# Mutational analysis of a nanobody designed against a bacterial nucleotidyl transferase domain protein

The target was a bacterial polymerase nucleotidyl transferase domain-containing protein.

Target sequence: MKSSKDIKTKLEDRKKELFEKSPIKTLAIFGSFARNEQKLTSDLDLMVEFHSRVGSEFIELADELEEILGIKVDLVSKKGIKERYFERIKEDLIYV

Starting nanobody (VHH), numbered sequentially rather than by an antibody scheme: QWQLVESGGGLVQAGGSLRLSCTASGFTVSDYWMGWYRQTAGNEREWVAFIDIDGYTYYADSVKGRFTISRDNAKNTVYLQMNSLKPEDTAVYYCAANAFGGLSRGGRYAYWGQGTPVTVSS

Modelled complex:
């Protein structure tokens, strides 16, 4: 079972490549993986913030992250997140 | 209470067109990322199109240029115009609202409709 530490390490190893491909400002683990409550079937929650507007790059990034990590990824853009939900996750965020 | 009701599905020949509608109640569609997903038998639900709170649209590569998502705020309704339909577009189409508020490809925080089946015959 993959831990948030294992995931963070894998992402850090590819960080330069990932951040060059898309205008990524921040990338963070949240949800069950960040709280160490994940199950074998859990999707990995990742939150991304971009420096600038993106189009298809959002979907392409999600696909690439799944390839790198070998698990299902639910990639969520920080843009537009409702304040009530961000307050619930902000202390759990594990930045890459 | 939030509800999403899809309509407009049906049987159509390849090359044809359909317009799907998704009418929301309990919330305002322009306040949330809205989207369409589809699911074929034995497969996971896949993303099709999104419209964000600013009105920008996003499409999966498989439908880009053929499908158009739009929003009618007065009717609290989101549409999916599907043109140049192919047999591989056959699926149950689901409308979704992202209650988390951010764009989510996986649909994890989505509130789902019941689905409307679309069959494209060759």
């Amino acid at each position: 079972m993959k831990s948030s530490k294992d995931i963070k390490t894998k992402l850090e190893d590819r960080k330069k490549e990932l951040f060059e491909k898309s205008p990524i400002k921040t990338l963070a683990i949240f949800g069950s993986f960040a709280r160490n409550e994940q199950k074998l079937t859990s999707d990995l929650d990742l939150m991304v913030e971009f420096h600038s507007r993106v189009g298809s790059e959002f979907i392409e990034l999600a696909d690439e992250l799944e390839e790198i990590l070998g698990i299902k990824v639910d990639l969520v853009s920080k843009k537009g997140i409702k304040e009530r939900y961000f307050e619930r996750i902000k202390e759990d965020l594990i930045y890459v | 209470q939030w509800q999403l009701v899809e309509s407009g599905g049906g049987l159509v020949q390849a090359g044809g067109s359909l317009r799907l509608s998704c009418t929301a109640s309990g919330f305002t569609v322009s306040d949330y990322w809205m989207g369409w997903y589809r699911q074929t038998a034995g497969n996971e639900r896949e993303w099709v199109a999104f419209i964000d709170i600013d009105g920008y649209t996003y499409y999966a590569d498989s439908v880009k240029g053929r499908f158009t998502i739009s929003r009618d705020n007065a009717k609290n309704t989101v549409y999916l115009q599907m043109n140049s339909l192919k047999p591989e577009d056959t699926a149950v189409y689901y409308c979704a609202a992202n209650a988390f508020g951010g764009l989510s490809r996986g649909g994890r925080y989505a509130y789902w409709g019941q689905g409307t089946p679309v069959t494209v015959s060759s």

All structures and binding outcomes described here were predicted by computation, and none was measured in an experiment.

## 1. Y32W

Y32W, in CDR1, performed about as well in silico as the starting design, which served as the initial reference. Tyr32 had rested against target Lys82, and the larger tryptophan kept that contact while reaching target Tyr85. Elsewhere, a salt bridge between binder Asp52 and target Lys79 disappeared. The gain and loss may have offset each other, and the mutation was not retained.

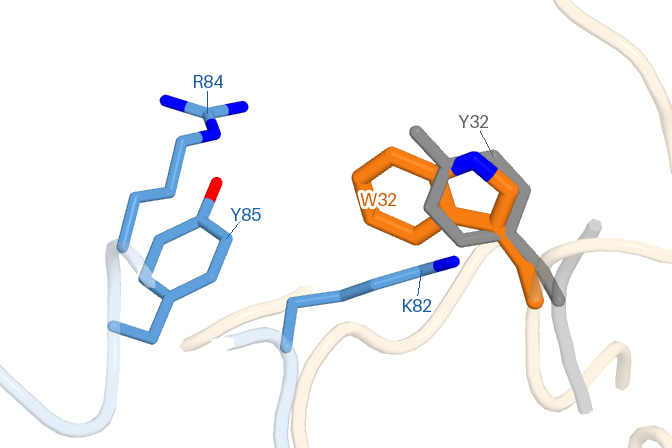
Y32W beside target Lys82, Arg84 and Tyr85, with the old side chain in gray, the new one in orange and target residues in blue. The close-ups each come from a single predicted structure, whose polar contacts are dashed; the text follows the consensus of the predictions, so the two can differ.

## 2. G102S/G107K

The CDR3 mutations G102S/G107K were predicted to diminish binding. Gly102 had only grazed target Ser77, Lys79, Gly80 and Ile81, and Gly107 had made no consistent contact. The variant could not be placed reliably on the target, so its contacts were unknown. Glycine allows tight turns and close approaches, which either new side chain might have hindered. Both glycines were kept.

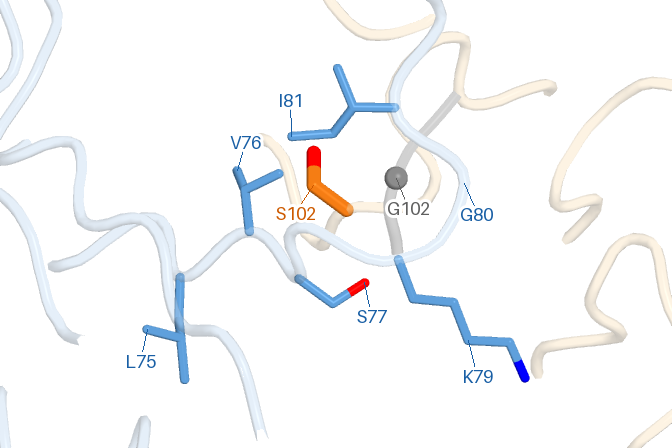
G102S, overlaid on the earlier design's pose, with target Leu75, Val76, Ser77, Lys79, Gly80 and Ile81.

## 3. L103I

L103I, in CDR3, left predicted binding essentially unchanged. Leu103 had packed against target Phe58 and hydrogen-bonded through its backbone to target Ser77, whereas isoleucine, which branches closer to the backbone, only brushed this surface. Binder Asp52 also lost its salt bridge to target Lys79. In possible compensation, binder Trp33 met target Ser77, and the backbone of binder Ala99 hydrogen-bonded to target Tyr85. The reference kept leucine.

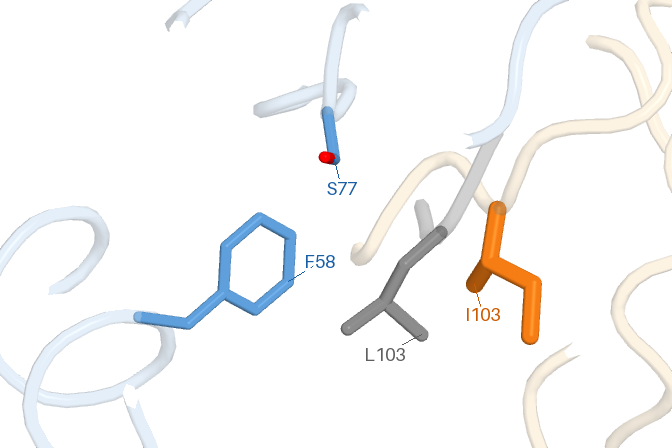
L103I with target Phe58 and Ser77.

## 4. S104I/G106S

The CDR3 design S104I/G106S outperformed the reference in silico. Ser104 had hydrogen-bonded to target Asp74, while Ile104 instead packed against both Asp74 and Val76 on the same target strand. Ser106 formed backbone and side-chain hydrogen bonds with target Asp74, which Gly106 had scarcely reached. The pair thus appeared to add nonpolar contact while still giving the aspartate a polar partner, although neither mutation was tested alone.

Binder Trp33 also gained contact with target Phe58, and binder Leu103 and Arg108 hydrogen-bonded to the target backbone at Leu75 and Asp43, respectively. The salt bridge from binder Asp52 to target Lys79 was lost. This design became the reference.

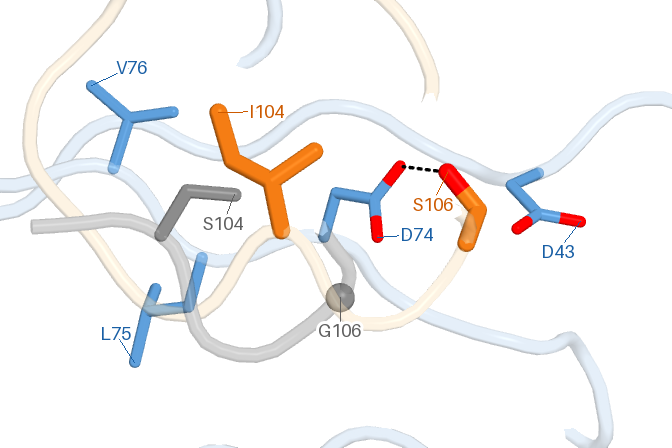
S104I/G106S with target Asp43, Asp74, Leu75 and Val76.

## 5. W33M/S106H

W33M/S106H was predicted to diminish binding sharply. In the reference, Trp33 of CDR1 lay against target Phe58, and Ser106 of CDR3 hydrogen-bonded to target Asp74. No dependable model of the variant complex emerged. Methionine may have replaced the broad aromatic ring poorly, or histidine may have been too bulky for the serine's site. Both mutations were discarded.

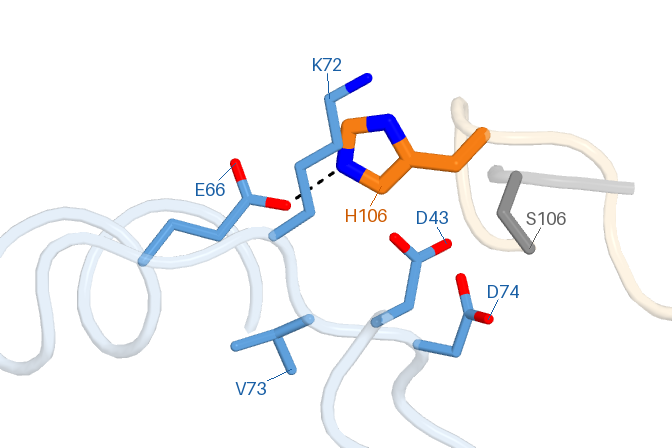
S106H with target Asp43, Glu66, Lys72, Val73 and Asp74.

## 6. Y58S/G101D

Y58S/G101D underperformed by a wide margin in silico and was set aside. Binder Tyr58, in CDR2, had made only light contact with target Gly55 and Phe58, while Gly101, in CDR3, had formed main-chain hydrogen bonds with target Ser77 and Gly80. The variant's binding mode was uncertain. Removing an aromatic ring and placing a negative charge near backbone carbonyls were both plausible costs.

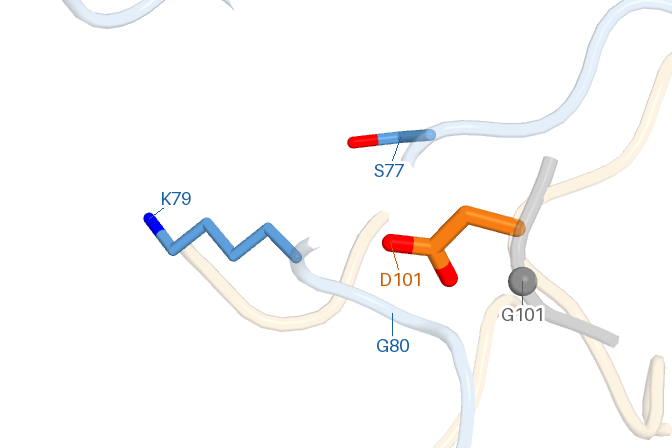
G101D with target Ser77, Lys79 and Gly80.

## 7. A99P

The single CDR3 mutation A99P was predicted to boost binding. Proline sat against target Tyr85 just as alanine had, and neighboring binder Phe100 lost its packing with target Val76 and Ile89, so the contacts did not explain the gain. Because proline restricts backbone rotation, it may have held the loop in a shape suited to the target. Pro99 joined Ile104 and Ser106 in the new reference.

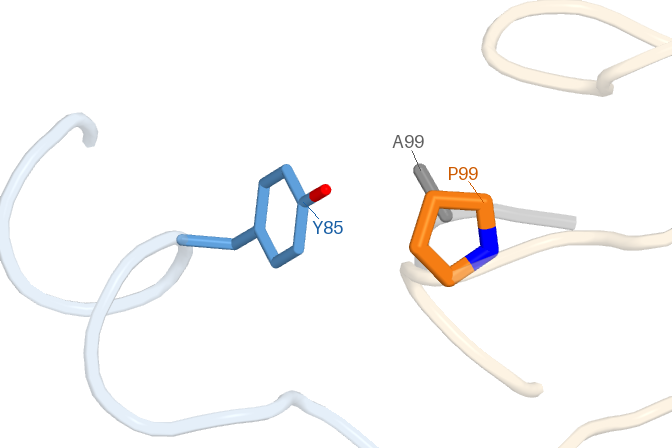
A99P with target Tyr85.

## 8. D31Q/L103M

D31Q/L103M underperformed the new reference in silico. In CDR1, Gln31 preserved the backbone hydrogen bond that Asp31 had made to target Lys82. In CDR3, Met103 retained leucine's contacts with target Phe58, Ile59 and Leu75 and extended to Ala62. These contacts offered no clear reason for the decline, though methionine's flexibility or the loss of a negative charge near target Lys82 could have contributed. Neither mutation was kept.

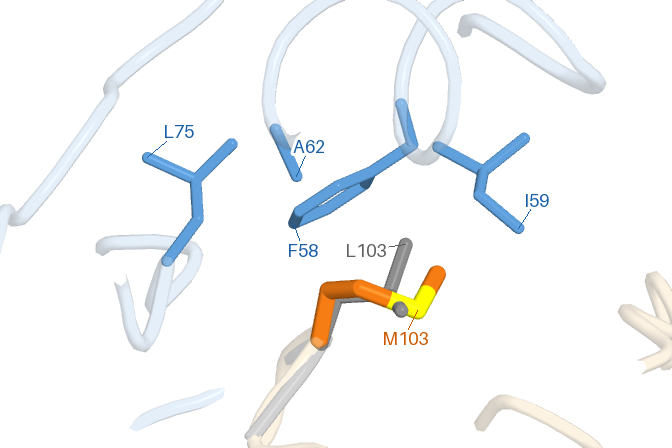
L103M with target Phe58, Ile59, Ala62 and Leu75.

## 9. Y58T/R105K

Combining Y58T in CDR2 with R105K in CDR3 was predicted to diminish binding greatly. Arg105 had formed salt bridges with Asp63 and Glu66 on a target helix, plus a backbone hydrogen bond to target Asp74. Binder Tyr58 had skimmed target Gly55, Phe58 and Ile59. The variant gave no trustworthy pose. Lysine keeps the charge but lacks arginine's broad guanidinium group and may have bridged the acids less well, although the missing tyrosine could also have mattered. The reference stood.

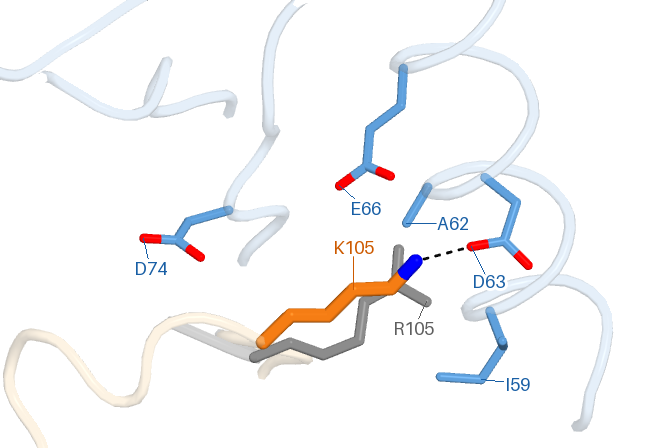
R105K with target Ile59, Ala62, Asp63, Glu66 and Asp74.

## 10. Y56S/G101V

In silico, Y56S/G101V heavily underperformed the reference. Binder Tyr56, in CDR2, had covered target Gly55 and hydrogen-bonded to the backbone of target Ser56. Gly101, in CDR3, had lain loosely beside target Val76, Ser77 and Gly80. With no reliable structure for the variant, the cause remained open: serine may have been too short to replace tyrosine, or β-branched valine may have strained the loop. The design was dropped.

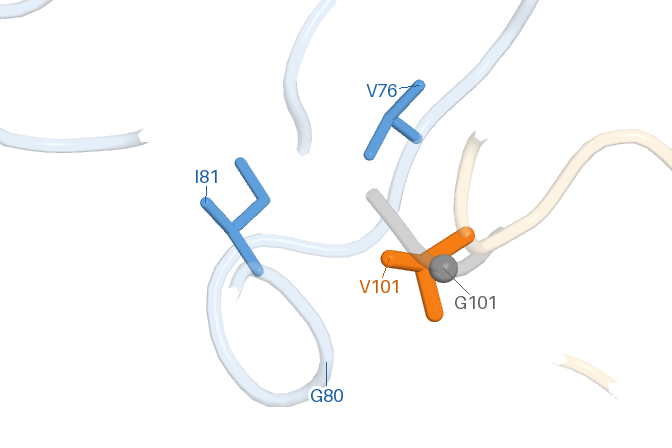
G101V with target Val76, Gly80 and Ile81.

## 11. L103I/R105E

The CDR3 pair L103I/R105E was predicted to diminish binding severely and was not adopted. Leu103 had engaged target Phe58, Ile59 and Leu75, and Arg105 had paired with target Asp63 and Glu66. The new contacts could not be modelled with confidence. Since L103I alone had been neutral, albeit in an earlier background, the likelier cause was the charge reversal, which would set a glutamate against an acidic patch.

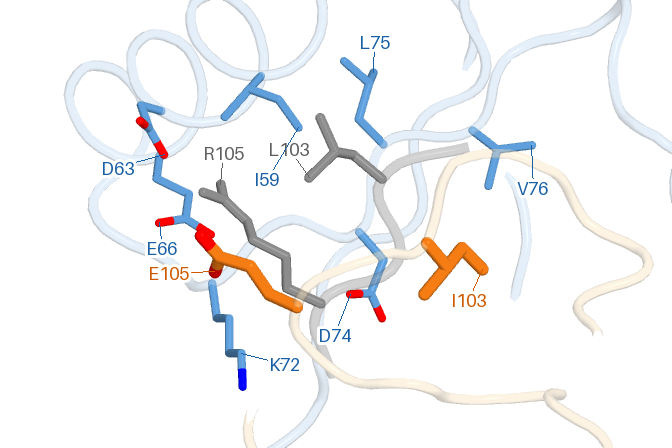
L103I/R105E with target Ile59, Asp63, Glu66, Lys72, Asp74, Leu75 and Val76.

## 12. W33V/I104Y

W33V/I104Y, spanning CDR1 and CDR3, underperformed markedly in silico. Trp33 had met target Phe58, but Val33 found no lasting partner. Tyr104 kept isoleucine's packing with target Val76 but not with Asp74. The nanobody shifted, losing the backbone hydrogen bonds from its Arg105 and Ser106 to target Asp74 and a hydrogen bond from its Tyr109 to target Asp45. Shrinking one side chain while enlarging another may have unseated CDR3. The reference was unchanged.

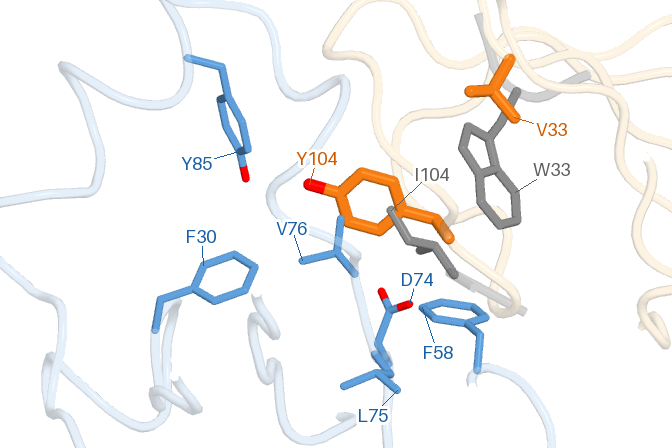
W33V/I104Y with target Phe30, Phe58, Asp74, Leu75, Val76 and Tyr85.

## 13. Y58A/G102H

Y58A/G102H was predicted to diminish binding substantially and was rejected. Both original residues had made only glancing contacts, Tyr58 of CDR2 with target Gly55, Phe58 and Ile59, and Gly102 of CDR3 with target Phe58 and Leu75 to Ser77. The variant had no well-defined placement. Every replacement at either position had accompanied a decline, suggesting that lightly engaged residues can still matter, but none had been made in isolation.

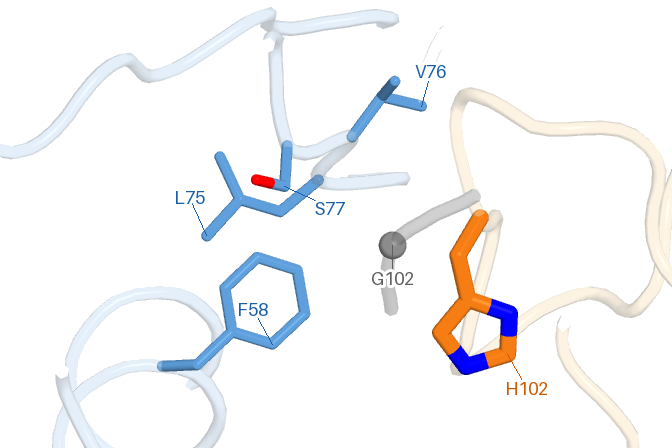
G102H with target Phe58, Leu75, Val76 and Ser77.

## 14. I104S/S106G

I104S/S106G, which restored the starting residues at these CDR3 positions, strongly underperformed in silico. Ser104 packed against and hydrogen-bonded to target Asp74 but gave up isoleucine's contact with target Val76. Gly106 lost the hydrogen bonds to target Asp74, as did the backbone of binder Arg105. New contacts between binder Asp31 and target Lys82, including a salt bridge, evidently did not compensate. The result agreed with design 4, and Ile104 and Ser106 stayed.

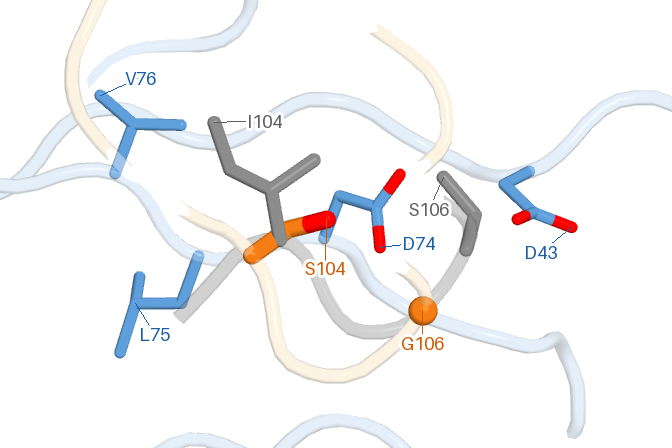
I104S/S106G with target Asp43, Asp74, Leu75 and Val76.

## 15. R105Y

On its own, R105Y in CDR3 was predicted to diminish binding steeply. Tyrosine kept the backbone hydrogen bond to target Asp74 and leaned against target Glu66, but the salt bridges to Asp63 and Glu66 were gone. Binder Glu44 gained a salt bridge to target Lys72, and binder Pro99 a main-chain hydrogen bond with target Lys82. The decline despite these gains suggested that the acidic helix favored a positively charged partner. Arg105 was retained.

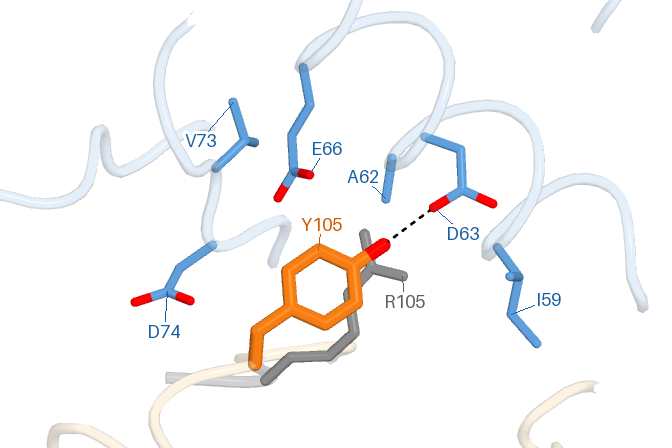
R105Y with target Ile59, Ala62, Asp63, Glu66, Val73 and Asp74.

## 16. F100L/I104N

The CDR3 design F100L/I104N greatly underperformed in silico and was not carried forward. Leu100 maintained phenylalanine's contact with target Tyr85. Asn104, however, hardly reached target Asp74, where isoleucine had fitted against both Asp74 and Val76. The contacts pointed to lost nonpolar packing at binder position 104, although this design could not separate the two mutations.

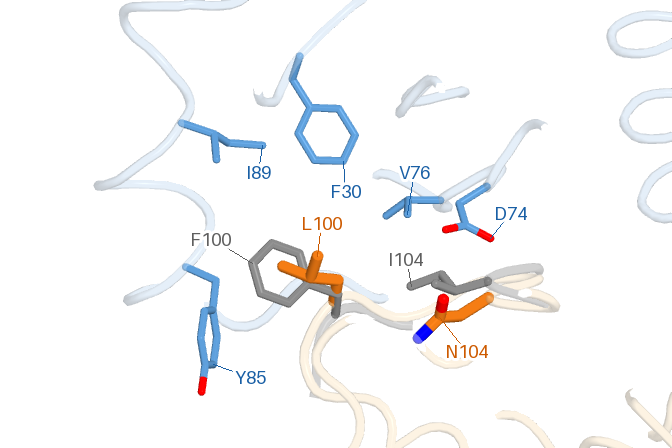
F100L/I104N with target Phe30, Asp74, Val76, Tyr85 and Ile89.

## 17. F100L/G101H

F100L/G101H, also in CDR3, was predicted to boost binding greatly and became the reference. Leu100 packed against target Val76 as well as Tyr85, the partner of Phe100. Where Gly101 had only brushed the surface, His101 rested on target Gly80 and formed a main-chain hydrogen bond with target Ser77. Binder Tyr56 gained packing with target Ser56, while binder Asp31 and Tyr32 lost their contacts with target Lys82, and binder Pro99 its packing with target Tyr85.

A closer fit along the target strand apparently outweighed those losses, though the gain could not be assigned to either mutation alone. The tolerance of Leu100 here further implicated Asn104 in design 16, and His101 showed that its position did not require glycine.

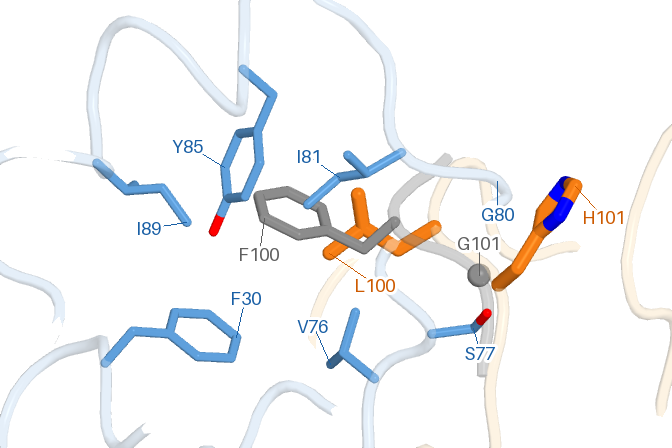
F100L/G101H with target Phe30, Val76, Ser77, Gly80, Ile81, Tyr85 and Ile89.

## 18. H101G/I104S

Against this reference, the CDR3 reversions H101G/I104S underperformed severely in silico. Gly101 lost histidine's packing with target Gly80 and the main-chain bond to target Ser77. Ser104 hydrogen-bonded to target Asp74 but no longer covered Val76. CDR1 regained its contacts with target Lys82, while in CDR2, Asp54 lost its salt bridge to target Arg53, and Tyr56 traded its contact with target Gly55 and hydrogen bond to target Ser56 for packing against Arg53. A looser hold on the strand was a plausible cause, and both reversions were discarded.

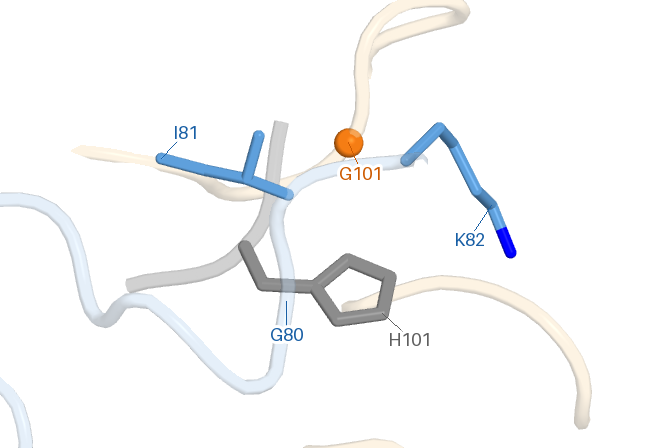
H101G, with the earlier binder overlaid on the new pose, beside target Gly80, Ile81 and Lys82.

## 19. W33F

W33F, in CDR1, was predicted to diminish binding by a large margin. Phenylalanine still lay against target Phe58, as tryptophan had, so no lost contact accounted for the result. The larger indole ring may have filled the space better or supported the neighboring loops, consistent with the declines of the designs containing Met33 and Val33. Trp33 was kept.

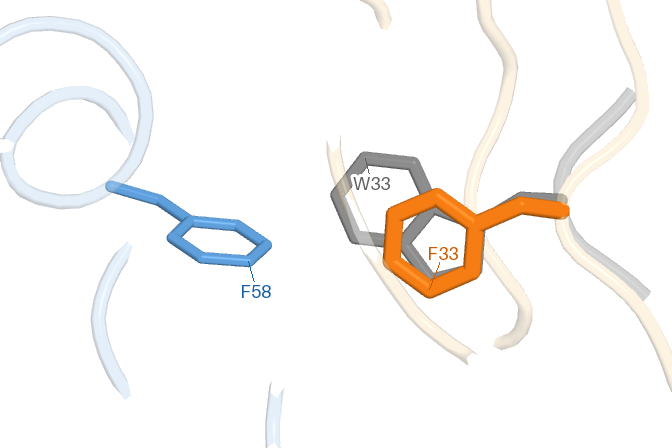
W33F with target Phe58.

## Final design and predicted preferences of the target

Design 17 was the best overall. It carried A99P/F100L/G101H/S104I/G106S, all in CDR3, and far outperformed the starting nanobody in silico, with a confidently modelled interface.

Final sequence: QWQLVESGGGLVQAGGSLRLSCTASGFTVSDYWMGWYRQTAGNEREWVAFIDIDGYTYYADSVKGRFTISRDNAKNTVYLQMNSLKPEDTAVYYCAANPLHGLIRSGRYAYWGQGTPVTVSS

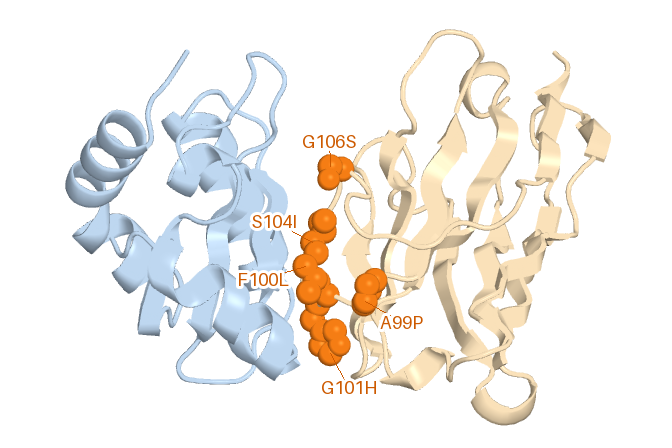
The final complex, with the target in pale blue, the binder in pale orange and the side chains that differ from the start as orange spheres.

The predictions favored a CDR3 fitted closely along the target strand from Asp74 to Ser77, with backbone hydrogen bonds from binder His101, Leu103, Arg105 and Ser106. The preferred side chains were aliphatic Leu100 and Ile104 around target Val76, histidine at 101 against target Gly80, and a small hydroxyl-bearing residue at 106 for target Asp74. Proline at binder position 99 also helped, possibly by stiffening the loop, and was the only gain traced to a single mutation.

Beside the strand, the models favored large hydrophobic residues over target Phe58 and Ile59, supplied by binder Trp33, Tyr58, Leu103 and framework Trp47, with binder Tyr56 covering target Gly55 and Ser56. Complementary charges completed the interface. Binder Arg105 paired with target Asp63 and Glu66, while binder Arg108 and Asp54, neither of which was mutated, paired with target Asp45 and Arg53, respectively.

The predictions argued most directly against replacing binder Trp33, even with phenylalanine, or binder Arg105. Evidence from paired mutations also disfavored serine, asparagine or tyrosine at binder position 104, glycine or histidine at 106, aspartate or valine at 101, serine or histidine in place of Gly102, and small residues in place of Tyr56 or Tyr58.